The target is a YdhG-like domain-containing protein from Devosia, possibly one domain of it: MISQSELDAILAQQPESVRQLCRQVVRLLANVAGLTGSVKLGWRSVNFRHEVAGLVCAVFPHDDRVAIYFENGRQLEDRDGLLEGSHLKKGRFLRLYPGEPVPETAIVMLVAEAVALKL

The starting binder is a nanobody: QVQLVETGGGLVQPGGSLRLSCAASGFTFSNYVMGWARQVPGKGLEWVSYILTLGETGYQSSVKGRFTISRDNAKSTVYLQMNSLKPEDTAVYYCARIGLPPDGFDDVGTADYWGQGTQVTVSS

Predicted structure:
Amino acid sequence: MISQSELDAILAQQPESVRQLCRQVVRLLANVAGLTGSVKLGWRSVNFRHEVAGLVCAVFPHDDRVAIYFENGRQLEDRDGLLEGSHLKKGRFLRLYPGEPVPETAIVMLVAEAVALKL
Amino acid sequence: QVQLVETGGGLVQPGGSLRLSCAASGFTFSNYVMGWARQVPGKGLEWVSYILTLGETGYQSSVKGRFTISRDNAKSTVYLQMNSLKPEDTAVYYCARIGLPPDGFDDVGTADYWGQGTQVTVSS
Repeated sequence: MISQSELDAILAQQPESVRQLCRQVVRLLANVAGLTGSVKLGWRSVNFRHEVAGLVCAVFPHDDRVAIYFENGRQLEDRDGLLEGSHLKKGRFLRLYPGEPVPETAIVMLVAEAVALKL
Repeated sequence: QVQLVETGGGLVQPGGSLRLSCAASGFTFSNYVMGWARQVPGKGLEWVSYILTLGETGYQSSVKGRFTISRDNAKSTVYLQMNSLKPEDTAVYYCARIGLPPDGFDDVGTADYWGQGTQVTVSS
């Protein structure tokens, strides 16, 4: 279970629209079977781990957006062209902006693929 | 507009010390991981040190014990204290805002903003 007081702490000083978007993404990922979320205060992220696969993804609230980071994202099939970060060694991310639809199904599919890579 | 401005570079003899400063503006400084990277002549860009939002630090093995990163959130400034300098420390040093966790010290693409750099030259 994700600490709400720690989540509030990493969302402090962010606009309400970013806070709401981040909570939506965190709820989405917390409902994925096999994932356990925890707040990382130093990175100001919510990290999602699988017992066998280890770290799967991390959610970063930034000043104007939310990023979802996949540490092995280079290996993911990205059918919808959502992943950015081709300049990164192994990781990829997607950026979400307040007021835009969250592609929830595509996100869950990327997460499932990320878990599968490490089983 | 995000700005990172490095100062404190210069020429120093081996065994000497320098302190680099990076003044940051245009973002909520206390919410971001910060780092120092360097470009050694003829080599690629590499992370030297990083400091998390609550002050936890990491160092490349070649500088650990000699370099100290610190931050002052009230002044929006990150520092690199460099002691026991060696000729192989000669490089342009860049301040960076780190948006995503690097995978190793050669994974510098995880920075989302860079300063213009300050030259450090260690030479007898």

The site combines target strands bearing Arg44, Phe60, Tyr69 and Phe93 with loops bearing Trp43, Asp63 and Lys89. Every effect described here rests on how a computer model rates a predicted interface, so neither structures nor outcomes are measured.

Each variant is compared with the template, the best design so far. Mutations are always in the binder, and the residues they touch belong to the target. Numbering is sequential along each chain, without an antibody scheme.

What follows from mutating methionine 34 to phenylalanine, leucine 100 to glycine, proline 101 to aspartate and threonine 110 to valine? Met34 has no steady contact. In CDR3, Leu100 and Pro101 together cover target Trp43, Phe60, Tyr69 and Phe93, while Thr110 meets Leu88.

Result: The variant comes out far behind in the prediction. It cannot be placed reliably, so its contacts are unknown. Stripping nonpolar side chains from an aromatic surface is a plausible cause.

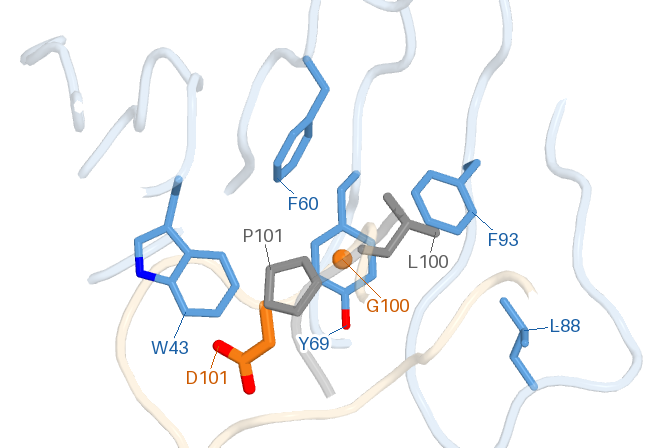
Proline 101 to aspartate and leucine 100 to glycine, old side chains gray and new orange, with target Trp43, Phe60, Tyr69 and Phe93 in blue. In every panel, a dashed line is a polar contact in that particular model; the description keeps to bonds found in a majority of the models.

How about serine 30 to leucine with aspartate 112 to lysine? Ser30 only grazes target Gln13 and Arg44, and Asp112 grazes Arg65.

Result: A much weaker binder is expected. Neither new residue makes a lasting contact, and binder Thr53 stops packing against target Gly42. Lysine may be repelled by Arg65, though the contacts explain little.

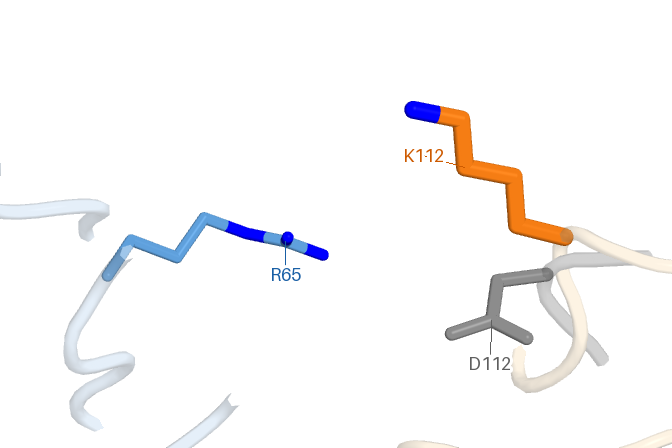
Aspartate 112 to lysine, with target Arg65.

What does proline 102 to glutamine do alone? The proline rests against target Trp43.

Result: This variant falls behind in the prediction. Gln102 still meets Trp43, but despite new hydrogen bonds elsewhere, binder Ile98 leaves Trp43, Leu100 leaves Phe60, and Pro101 loses its backbone hydrogen bond to Tyr69. Glutamine probably shifts how the loop sits.

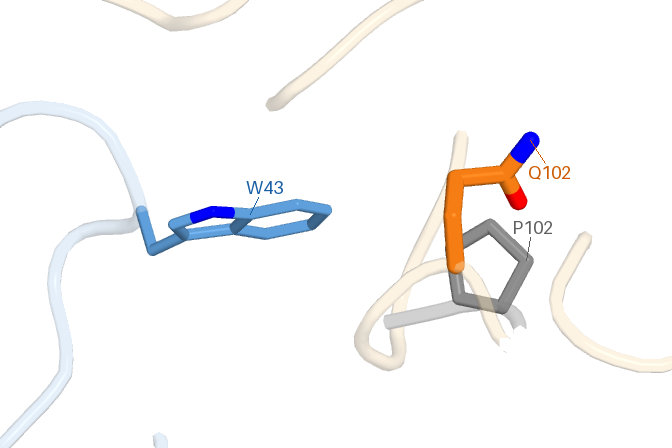
Proline 102 to glutamine, with target Trp43.

In CDR1, what comes of threonine 28 to asparagine and tyrosine 32 to asparagine? Thr28 brushes target Gln13 and Asp63, while Tyr32 lies against Asp63 and hydrogen-bonds to its backbone.

Result: The prediction is about level, and the template stays. Asn28 gains a hydrogen bond to Gln13 while Asn32 has no steady partner, so gain and loss may cancel.

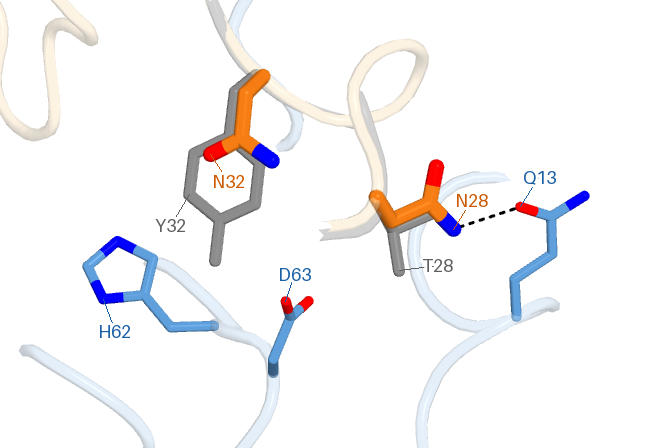
Threonine 28 to asparagine and tyrosine 32 to asparagine, with target Gln13, His62 and Asp63.

And leucine 52 to threonine, in CDR2? The leucine sits against target Gly42 and Trp43.

Result: Predicted binding is about the same, so the mutation is not kept. Thr52 touches the same pair, and binder Tyr50 now reaches Trp43 amid other gains and losses. The smaller side chain seems sufficient.

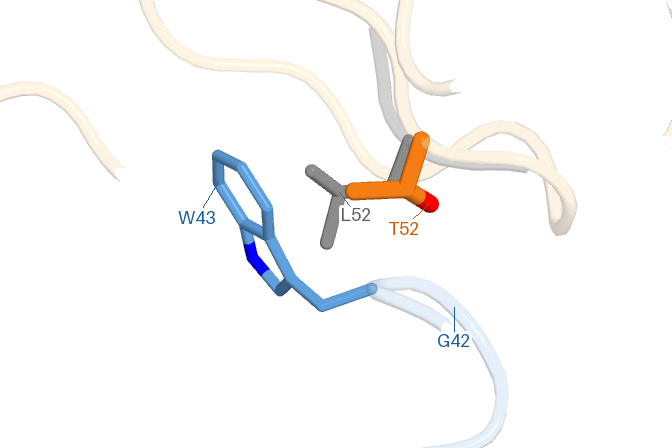
Leucine 52 to threonine, with target Gly42 and Trp43.

What if leucine 52 to threonine joins proline 101 to tyrosine, proline 102 to threonine and aspartate 103 to glutamate? Leu52 and both prolines touch target Trp43, Pro101 also meets Phe60 and Tyr69, and Asp103 forms a salt bridge with Lys90.

Result: The variant comes out ahead in the prediction and becomes the template. Tyr101 covers Trp43, Leu55 and Phe60, and Thr102 meets Tyr69. The longer Glu103 pairs with Arg49 and touches Leu55, although it nears the like-charged Glu71. Since Thr52 alone changes little, the CDR3 mutations probably supply the gain, but none is isolated.

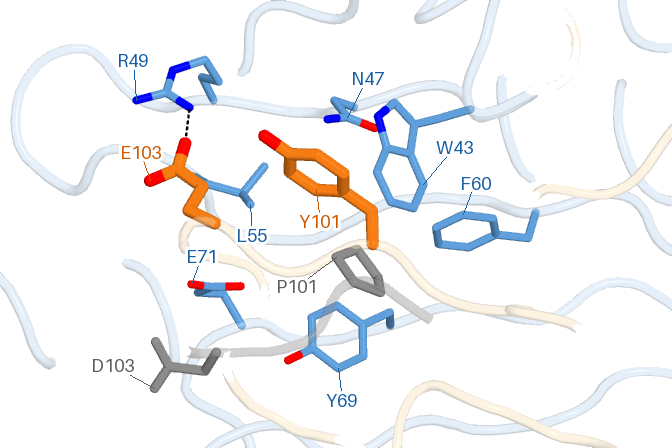
Proline 101 to tyrosine and aspartate 103 to glutamate, with target Trp43, Arg49, Leu55 and Phe60.

How does threonine 28 to asparagine fare with leucine 100 to phenylalanine? The Thr28 backbone now hydrogen-bonds to target Asp63, and Leu100 lies on Phe60, Tyr69 and Phe93.

Result: This is expected to be a stronger binder, and both mutations carry forward. Asn28 only skims Gln13, while Phe100 keeps leucine's partners and adds Ala67. The ring likely fills this aromatic patch better, though the two mutations are not separated.

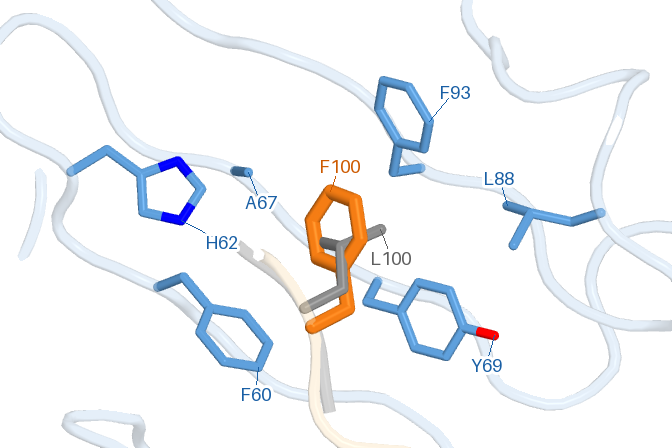
Leucine 100 to phenylalanine, with target Phe60, Ala67, Tyr69 and Phe93.

What about threonine 52 to leucine with glutamate 103 to phenylalanine? Thr52 touches target Gly42 and Trp43, while Glu103 pairs with Arg49 and touches Leu55.

Result: A weaker binder is expected. Leu52 keeps the same partners, and Phe103 lies against Leu55 and Glu71 without a salt bridge. Losing that charge pair may be the cost, along with binder Tyr50 and Ile98 slipping off Trp43.

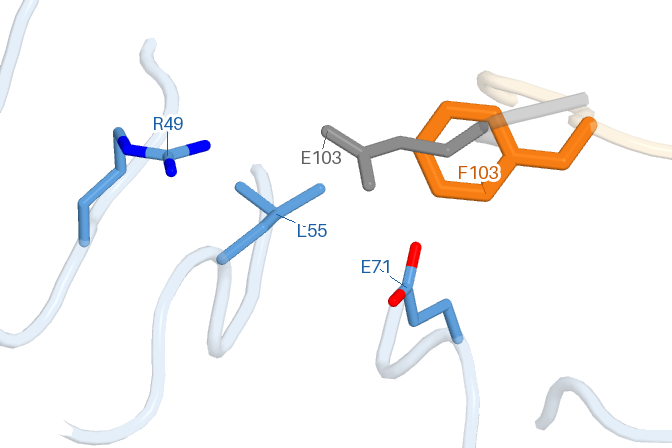
Glutamate 103 to phenylalanine, with target Arg49, Leu55 and Glu71.

Starting from those same contacts, what does threonine 52 to isoleucine do alongside glutamate 103 to phenylalanine?

Result: The prediction puts it far behind the template. Ile52 still meets Gly42 and Trp43, but Phe103 merely grazes Glu71. The missing salt bridge again seems costly, and isoleucine may additionally shift the pose.

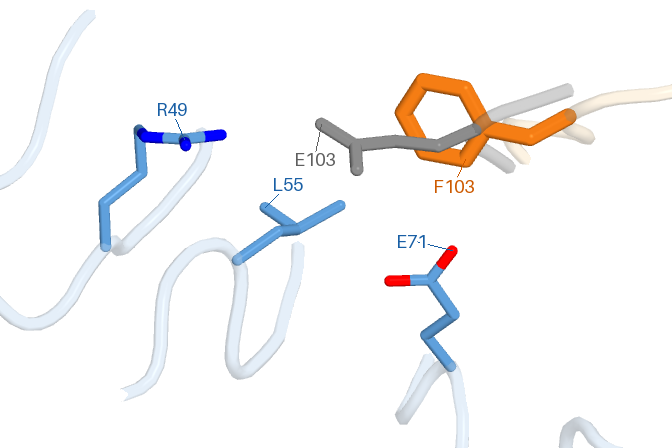
Glutamate 103 to phenylalanine, shown with target Arg49, Leu55 and Glu71.

What happens with tyrosine 32 to lysine, threonine 52 to glutamine, aspartate 106 to glutamine and aspartate 107 to leucine? Tyr32 now brushes target Asp63, and Thr52 meets Gly42 and Trp43. Both aspartates hydrogen-bond to Lys89, and Asp107 also touches Leu88.

Result: Predicted binding is much weaker. Lys32 skims His62 and Gln52 keeps its partners, but Gln106 and Leu107 lose hold of the target. Releasing the Lys89 loop is a likely reason.

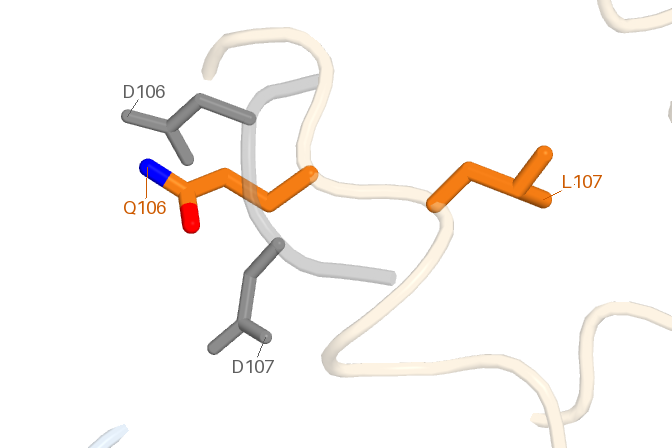
Aspartate 107 to leucine and aspartate 106 to glutamine, with the old binder overlaid on the new pose and no target residue near enough to draw.

What is the effect of glycine 99 to leucine? The glycine backbone hydrogen-bonds to target His62.

Result: The variant moves ahead in the prediction and is the new template. Leu99 trades the hydrogen bond for packing against His62. This lone mutation earns the credit, probably by covering a ring surface that glycine leaves open.

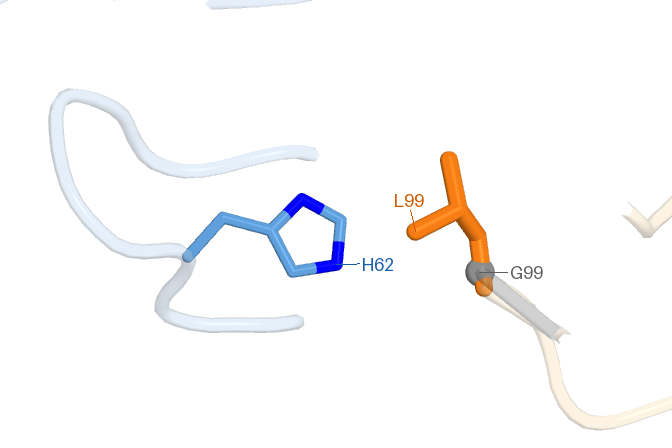
Glycine 99 to leucine, with target His62.

How do asparagine 31 to arginine, threonine 52 to aspartate, leucine 99 to aspartate and tyrosine 101 to serine fare together? Asn31 touches target Arg44, Thr52 meets Gly42 and Trp43, Leu99 covers His62, and Tyr101 spans Trp43, Leu55 and Phe60.

Result: They come out far behind in the prediction. Arg31 bonds to Gln13 and Asp63 but approaches the positive Arg44. Asp52 retains only Gly42, Ser101 only Trp43, and Asp99 hardly reaches the target. The new polar contacts apparently cannot replace the lost nonpolar packing.

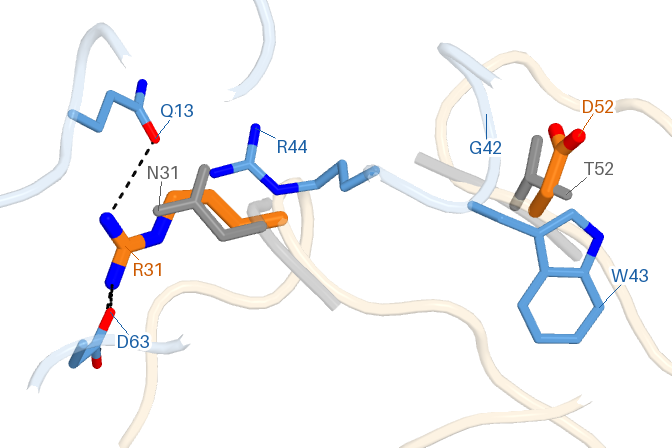
Asparagine 31 to arginine and threonine 52 to aspartate, with target Gln13, Gly42, Trp43, Arg44 and Asp63.

What of asparagine 28 to threonine with phenylalanine 100 to glycine? In this template Asn28 hydrogen-bonds to target Gln13, and Phe100 contacts Phe60, Ala67, Tyr69 and Phe93.

Result: The variant is expected to be a far weaker binder. Thr28 has no steady contact, Gly100 only brushes Trp43 and Phe60, and other CDR3 contacts loosen. Removing the ring probably leaves a gap in the interface.

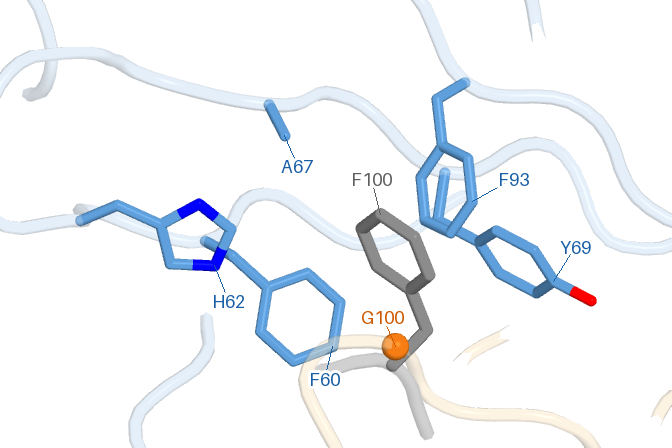
Phenylalanine 100 to glycine, with target Phe60, Ala67, Tyr69 and Phe93.

Where do leucine 54 to glutamate, phenylalanine 100 to glycine, tyrosine 101 to leucine and aspartate 107 to glutamate lead? Leu54 touches target Leu41 and Gly42, Phe100 and Tyr101 cover the aromatic patch, and Asp107 holds Leu88 and Lys89.

Result: In the prediction, the variant lands far behind. Glu54 keeps its partners, Leu101 meets Trp43, Phe60 and Tyr69, and Glu107 bonds to the backbone of Lys90 and Gly91. Gly100 again makes scant contact, a likely cause that is not isolated.

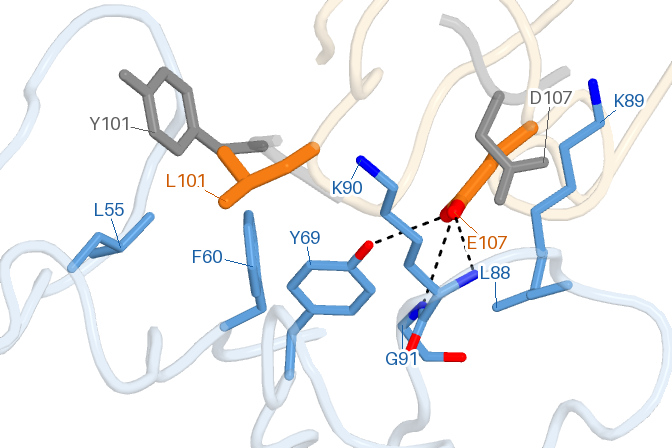
Tyrosine 101 to leucine and aspartate 107 to glutamate, with target Phe60, Tyr69, Leu88, Lys90 and Gly91.

What results from leucine 99 to glycine, phenylalanine 100 to leucine, tyrosine 101 to leucine and threonine 102 to proline? Leu99 meets target His62, the two rings cover the aromatic patch, and Thr102 touches Tyr69.

Result: A much weaker binder is predicted. Gly99 regains its hydrogen bond, and Pro102 meets Leu55, Ala58, Phe60 and Tyr69, but Leu100 keeps only Phe93 and Leu101 only Trp43. The smaller side chains seem to fit this surface less well together.

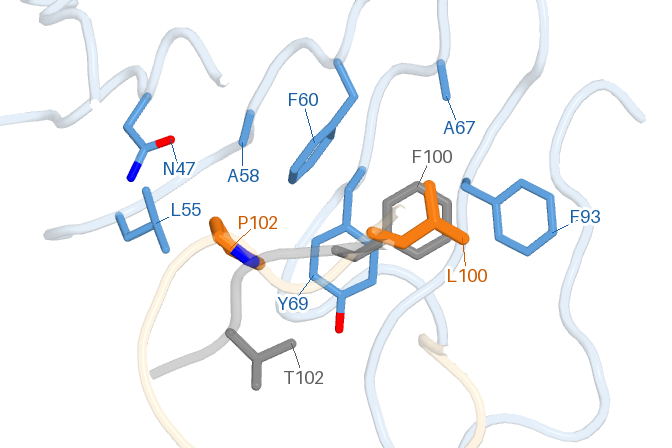
Phenylalanine 100 to leucine and threonine 102 to proline, with target Leu55, Ala58, Phe60, Tyr69 and Phe93.

The best design overall has acquired Asn28, Thr52, Leu99, Phe100, Tyr101, Thr102 and Glu103. Its interface is confidently modelled, and it is expected to be a far stronger binder than the start: QVQLVETGGGLVQPGGSLRLSCAASGFNFSNYVMGWARQVPGKGLEWVSYITTLGETGYQSSVKGRFTISRDNAKSTVYLQMNSLKPEDTAVYYCARILFYTEGFDDVGTADYWGQGTQVTVSS

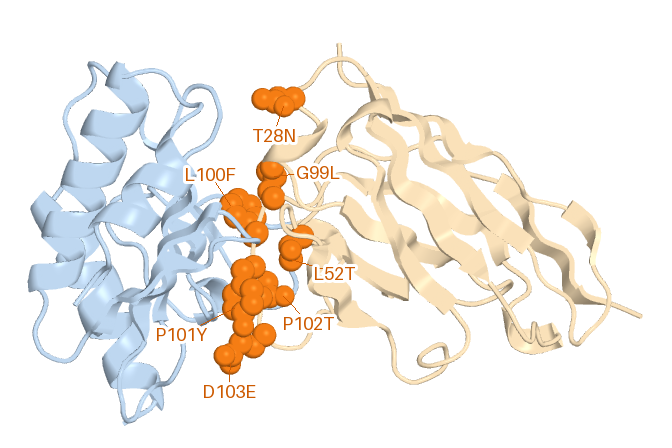
The final complex, target pale blue and binder pale orange, with side chains that differ from the start as orange spheres.

What does this target want from a binder? The predictions favor a CDR3 that covers its aromatic surface with large, mostly nonpolar side chains: leucine at 99 against target His62, phenylalanine at 100 on Phe60, Ala67, Tyr69 and Phe93, and tyrosine at 101 across Trp43, Leu55 and Phe60. Around these they favor threonine at 102 on Tyr69, glutamate at 103 pairing with Arg49, and aspartates at 106 and 107 holding the Lys89 loop. In CDR2, threonine or leucine at 52 suits Gly42 and Trp43.

The predictions disfavor variants with glycine at 100, small polar residues at 101, glutamine at 102, phenylalanine at 103, or aspartate in place of nonpolar packing. Most of these preferences are inferred from combined mutations, and only Leu99 shows a predicted gain on its own.